Designing a minibinder against ribosome hibernation promotion factor

The target, from Spirochaetota and possibly a single domain of the protein: MTVRGIRYNPSDETREFLDKKLQKLQFAEGYLHDLDIVMTRETEGQGFHLDAKLHFSWGTIKMVSYDCYELYEGIELLTDKIEATARKEKSKIKEH

The starting binder, 94 residues long: GELEAAEDAALEGLANGDLDDAMFRLIETLIDRAEADGFEALSKKQRRILTQAFMMFSPRRVAKYKKINPDYPASKLSEEARDKLEAIIEKASQ

Folding the sequences together gives this model.
Amino acid sequence: MTVRGIRYNPSDETREFLDKKLQKLQFAEGYLHDLDIVMTRETEGQGFHLDAKLHFSWGTIKMVSYDCYELYEGIELLTDKIEATARKEKSKIKEH
Amino acid sequence: GELEAAEDAALEGLANGDLDDAMFRLIETLIDRAEADGFEALSKKQRRILTQAFMMFSPRRVAKYKKINPDYPASKLSEEARDKLEAIIEKASQ
């Protein structure tokens, strides 16, 4: 997993919060090969844009995104979307 | 209009790792604009397109992901465009 900021440098506290929220993805550890996250601070005073790239063991790649004013709320909702996407992609291959 | 529709199509292609030649040409155009005018001069949607293209196709990322997935989506960006994109994002990242 990689985490990068654009116009923003994620603190240790922010990284720790993200790691805690990603614990709900333990069910996918066997098939989610990689998770890449970029946190972009918006220039218009519009908060953050969060991007996540999911790379699955069978080769599928999915990009999910979330816009937020408050970063920690955005991280929680992004991780919910990551979880939902991982469950949906797993069900498509009909092997659990 | 037509530009907005092309940008929306590029974002959808990036979301699924499935891009056509027109989408790559749009990305190269945005890279050239960001190099000339600065990353900040792009619209919010255009900056999102470049960030996601970097996440998918930067040389370092392609090299990393091809080691575990030989079928990783091929970049049709020129080598020069890929290098420019990496530099633009690294500068914006600090």

The site is mostly strand, with hydrophobic target residues I6, V38, I61 and M63 among charged ones such as R4, D36, D51 and K53. The binder meets it chiefly through helices 3 and 4. Every structure and every effect on binding here is computed, not measured. Each step makes replacements in the binder and is compared with the working design, the best so far.

1. What change in predicted affinity results from F54Y and M55F? It falls sharply. In helix 3, F54 lies against target R4, while M55 nestles among target D36, V38, D51, A52 and M63. A rigid ring may not fit where flexible methionine does, but the variant has no reliable pose to examine. We keep the starting design.

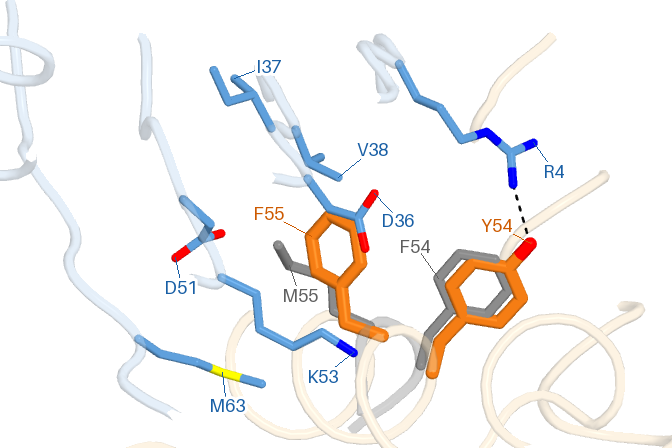
M55F and F54Y near target R4, V38 and M63, with old side chains gray, new ones orange and target residues blue. The close-ups each come from a single predicted structure, whose polar contacts are dashed; only those that persist from model to model count as bonds in the text.

2. How do A15Q, K44L and F54I change affinity? They probably lower it greatly. A15, in helix 1, makes a backbone hydrogen bond with target M63, and K44 and F54 rest against target E42 and R4. The variant cannot be placed with confidence, so the cause stays open.

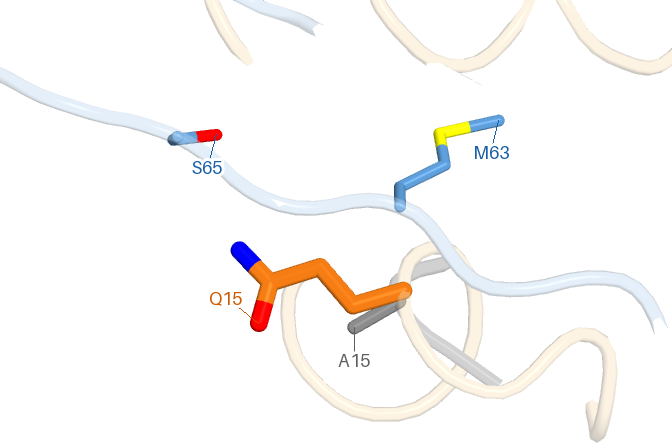
A15Q beside target M63 and S65.

3. Do F54I and M56S improve the fit to the target? No, predicted binding is far worse, again without a dependable pose. The ring beside target R4 goes, as does the methionine covering target K53 and I61. Losing that much nonpolar surface is a plausible cause.

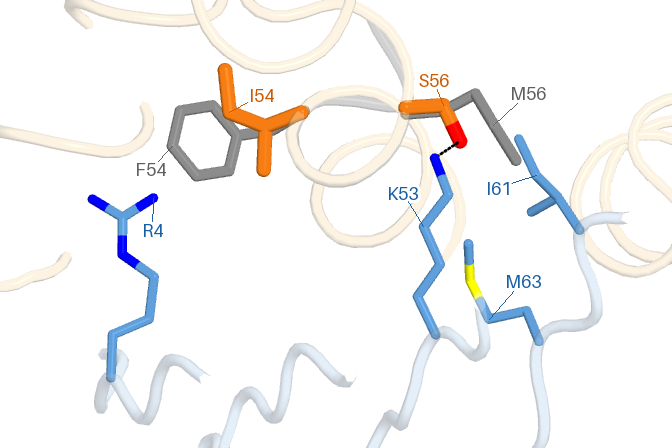
M56S and F54I with target R4, K53, I61 and M63.

4. Can we make N69I, P73Q and I89V without worrying about binding? No, it likely drops. Loop residue N69 hydrogen-bonds to target H55 and the backbone of target G59, whereas isoleucine can only lean on that histidine. Q73 loses proline's contact with target I61, though V89 still reaches target I6.

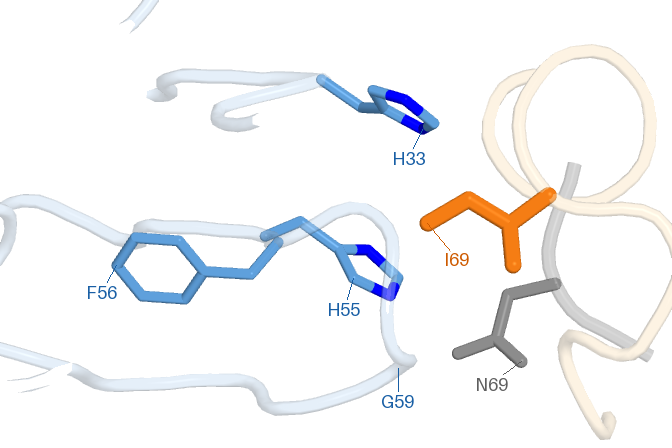
N69I near target H55 and G59.

5. Do R47Y and N69H make a better, worse or equivalent binder? A worse one, by prediction. In helix 3, Y47 trades a salt bridge to target E42 for a hydrogen bond and loses the bond to target T43. H69 touches target H55 and S57 without asparagine's hydrogen bonds, a loss shared with step 4.

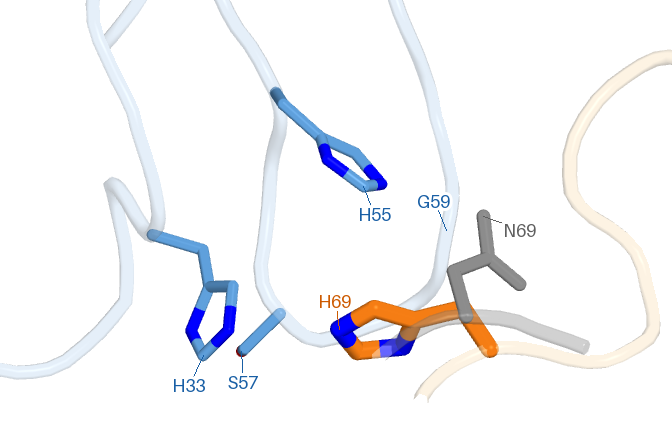
N69H among target H55, S57 and G59.

6. If we make F54Y, R61Q and E90D, do we lose affinity? No, we are predicted to gain it. Y54 keeps its ring against target R4 and adds a hydrogen bond, while D90, in helix 5, forms a salt bridge with that arginine, which E90 hardly reached. In helix 4, Q61 exchanges a salt bridge with target D36 for a hydrogen bond to target K53. All three enter the working design, and in hindsight M55F looks the likelier culprit in step 1.

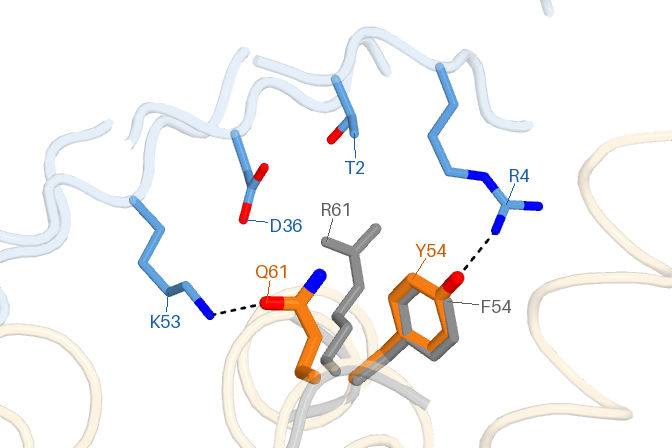
R61Q and F54Y with target R4, D36 and K53.

7. What happens to predicted affinity with T51V and Q52R? It rises. In helix 3, valine keeps threonine's shape but drops the hydroxyl, which should suit the hydrophobic target residues I6 and V38. R52 turns a hydrogen bond with target D51 into a salt bridge and retains the contacts with target S65 and M63. Both are carried forward.

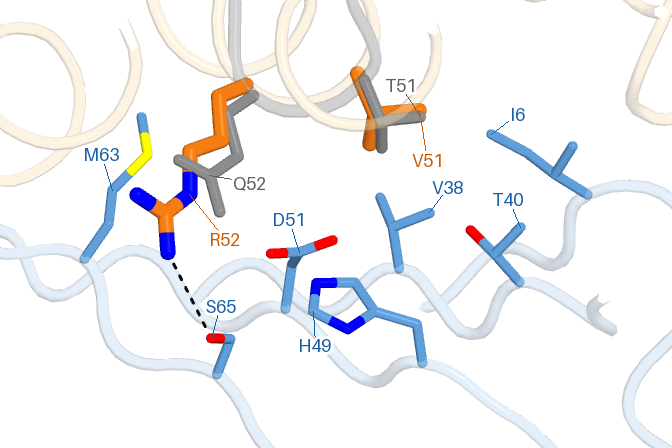
Q52R and T51V facing target I6, V38, D51 and S65.

8. How do L14F, K44H, Y65K and D90Y affect affinity? They probably reduce it a great deal. In helix 4, K65 gives up tyrosine's hydrogen bonds to target D34 and D36 and puts a positive charge near target K53. Y90 cannot form the salt bridge to target R4. F14 gains contact with target M63 and H44 bonds to target E42, but binder A15 and N16 lose their hydrogen bonds.

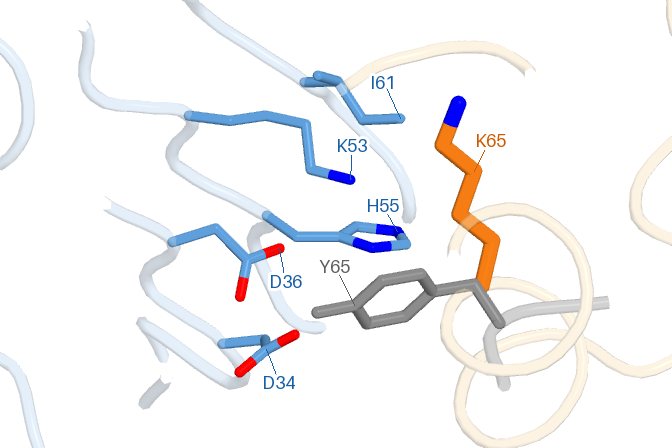
Y65K near target D34, D36 and K53.

9. Do A15S and D90E make the interface more complementary? No, modelled binding worsens. S15 keeps the backbone bond to target M63 but loses alanine's packing there, perhaps because a hydroxyl suits methionine poorly. E90 still pairs with target R4, so the contacts reveal little cost at that position.

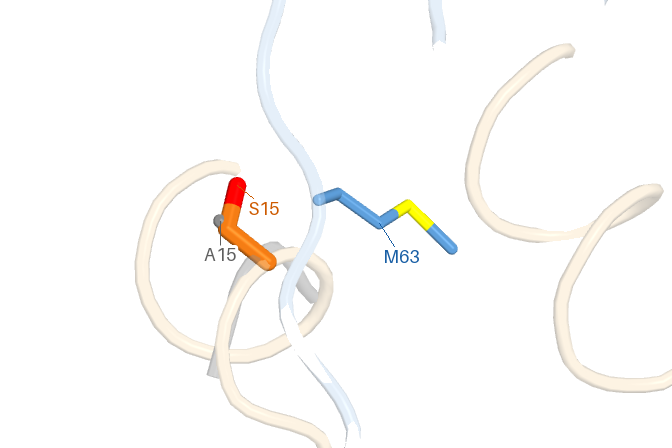
A15S beside target M63.

10. Is binding safe with A15E, R48Y, Q61M and Y72R? No, it likely drops steeply. In helix 3, Y48 forfeits arginine's salt bridges to target E42 and D67, managing a hydrogen bond to the former. M61 and loop residue R72 both lose hydrogen bonds to target K53, while E15 keeps alanine's contacts. The lost polar pairings may together explain the fall.

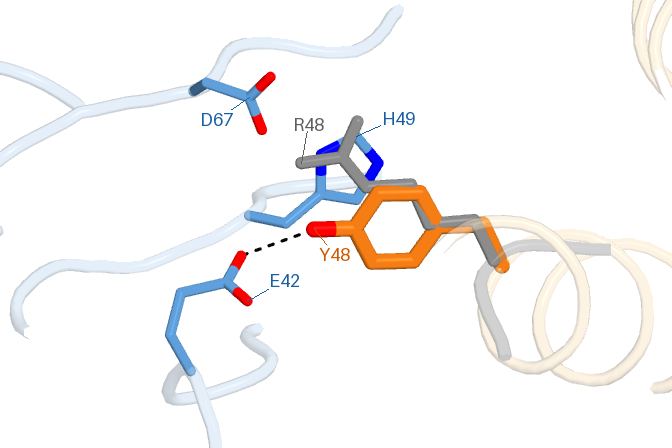
R48Y with target E42, H49 and D67.

11. With A15I and Q61K, is the binder better, worse or equivalent? Worse, as modelled. I15 holds the backbone bond to target M63, but its branched side chain no longer packs there. K61 leaves target K53 for a salt bridge with target D36, while binder K64 loses its own bridge to that aspartate, suggesting that the lysines compete.

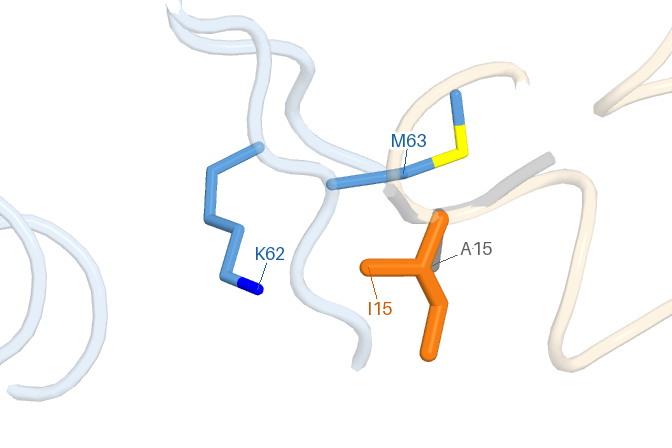
A15I next to target K62 and M63.

12. Do R52I, M55Q and Y72L cost us affinity? Yes, predicted affinity falls a long way. I52 still touches target M63 but cannot bond to target D51 or S65. Q55 finds hydrogen bonds to target D36 yet stops packing against target D51 and A52. L72 loses the bond to target K53 and only grazes target I61.

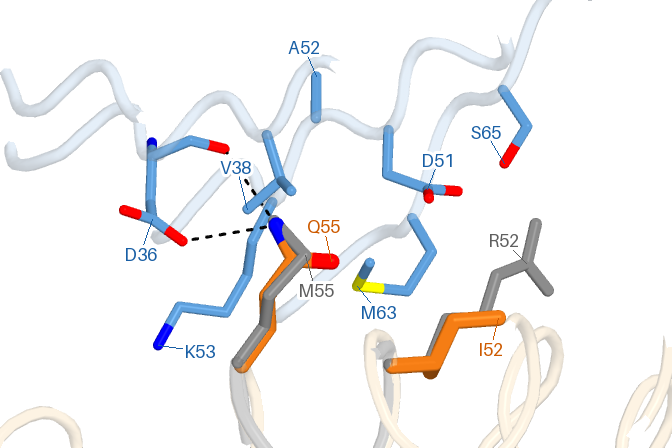
M55Q and R52I with target D36, V38, D51 and M63.

13. How does predicted affinity respond to A15L, M55V, N69Q and A92L? It falls heavily. V55 still meets target V38 and K53 and picks up target M63, but is apparently too short for target D36, D51 and A52. Q69 bonds to target H55 but misses the backbone of target G59. Both leucines keep their backbone bonds, and L92 adds contact with target I6.

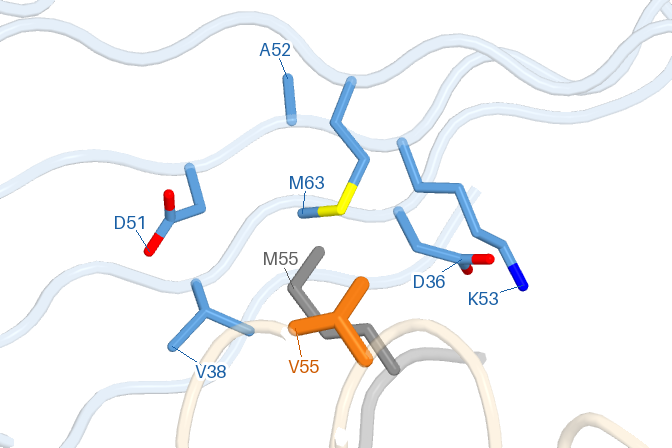
M55V among target V38, D51, A52 and K53.

14. What do E28D and R52N do to affinity? They probably leave it about the same. Position 28, in helix 2, makes no lasting contact with the target. N52 hydrogen-bonds to target D51 and stays against target M63, so a charge here seems dispensable. The working design retains E28 and R52.

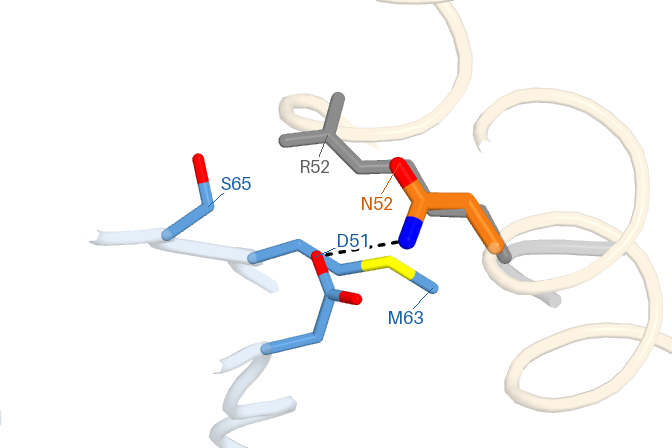
R52N with target D51, M63 and S65.

15. Do A15F and Y72L improve the interface? No, computed binding is much worse. F15 touches target M63 and V64, but its backbone bond disappears, as does the bond from binder N16 to target K62. The ring may be pushing helix 1 away. L72 loses hold of both target K53 and I61.

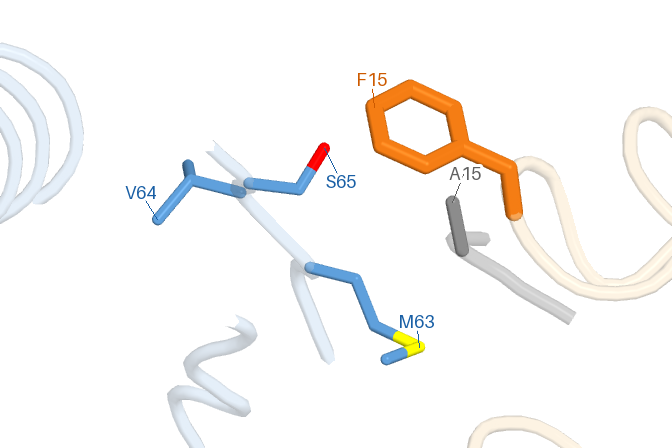
A15F against target M63, V64 and S65.

16. Can we count on keeping binding with R48D and M55K? No, it likely drops drastically, and no trustworthy pose emerges. D48 would face the acidic target residues E42 and D67, and K55 would bring charge into a partly hydrophobic pocket beside target K53. Either could be responsible.

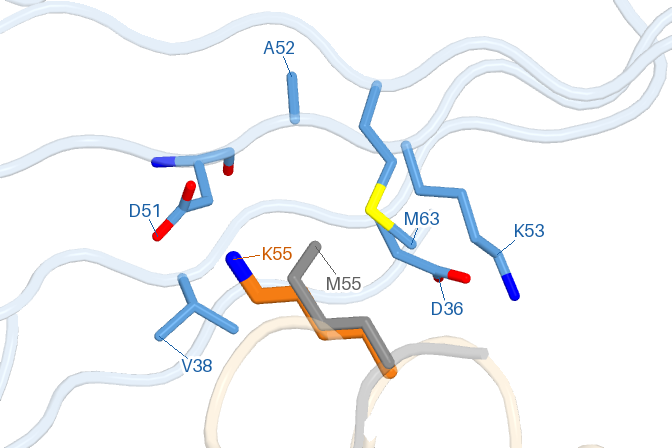
M55K laid onto the earlier design's pose, near target V38, D51 and K53.

17. Do N16R and E40H leave the binder better, worse or equivalent? The prediction is worse. In helix 1, R16 replaces a hydrogen bond to target K62 with a like charge close by. Loop residue H40 loses glutamate's salt bridge to target R7. Both changes seem poorly matched to these basic partners.

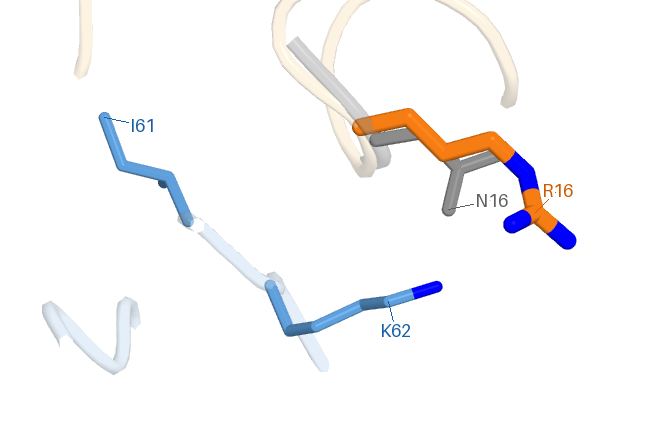
N16R near target I61 and K62.

18. If we make E2P, L3E, I31V and I49V, does affinity suffer? No, it is predicted to improve. None of these positions, in helices 1 to 3, touches the target steadily, and binder N69 even loses its bond to target G59. The contacts do not explain the gain, though an effect on the binder's own fold is possible. All four are kept.

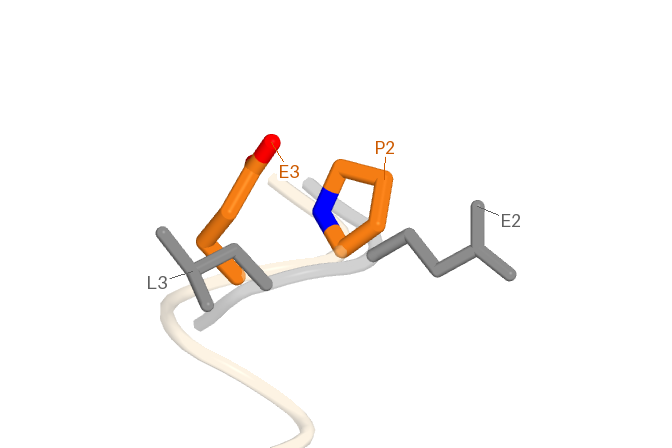
E2P and L3E, with no target residue close enough to be drawn.

The best design combines steps 6, 7 and 18, and is predicted to bind far better than the start, with a confidently modelled interface: GPEEAAEDAALEGLANGDLDDAMFRLIETLVDRAEADGFEALSKKQRRVLVRAYMMFSPRQVAKYKKINPDYPASKLSEEARDKLEAIIDKASQ

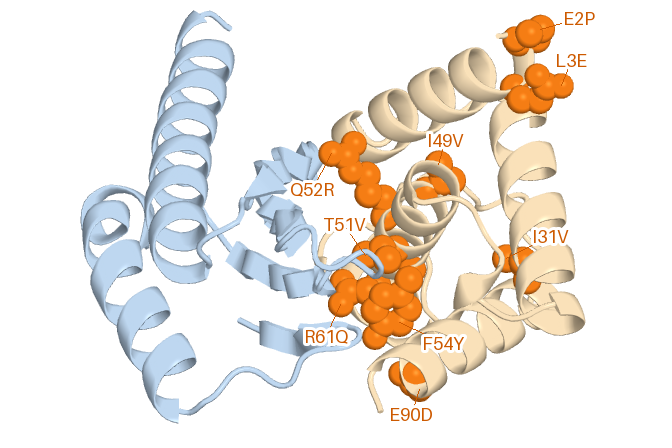
The final complex, with the target pale blue, the binder pale orange and side chains that differ from the start as orange spheres.

So what does this target want? Since the replacements came in groups, each preference is an inference. The predictions favor a nonpolar center on binder helix 3: valine at 51 against target I6 and V38, and methionines at 55 and 56 reaching target V38, A52, I61 and M63. They favor a small alanine at binder position 15, close to the target's M63 backbone.

Around that center, they favor matched polar partners. Binder Y54 and D90 serve target R4, binder E40 serves target R7, and binder R48 serves target E42 and D67. Arginine or asparagine at 52 suits target D51, and neutral N16 and Q61 suit target K62 and K53. Binder Y65, N69 and Y72 are worth keeping near target H55 and I61, although their hydrogen bonds do not persist in the final model. The predictions argue against replacing binder M55, enlarging A15, putting an acid at 48, or bringing positive charge up to the target's lysines.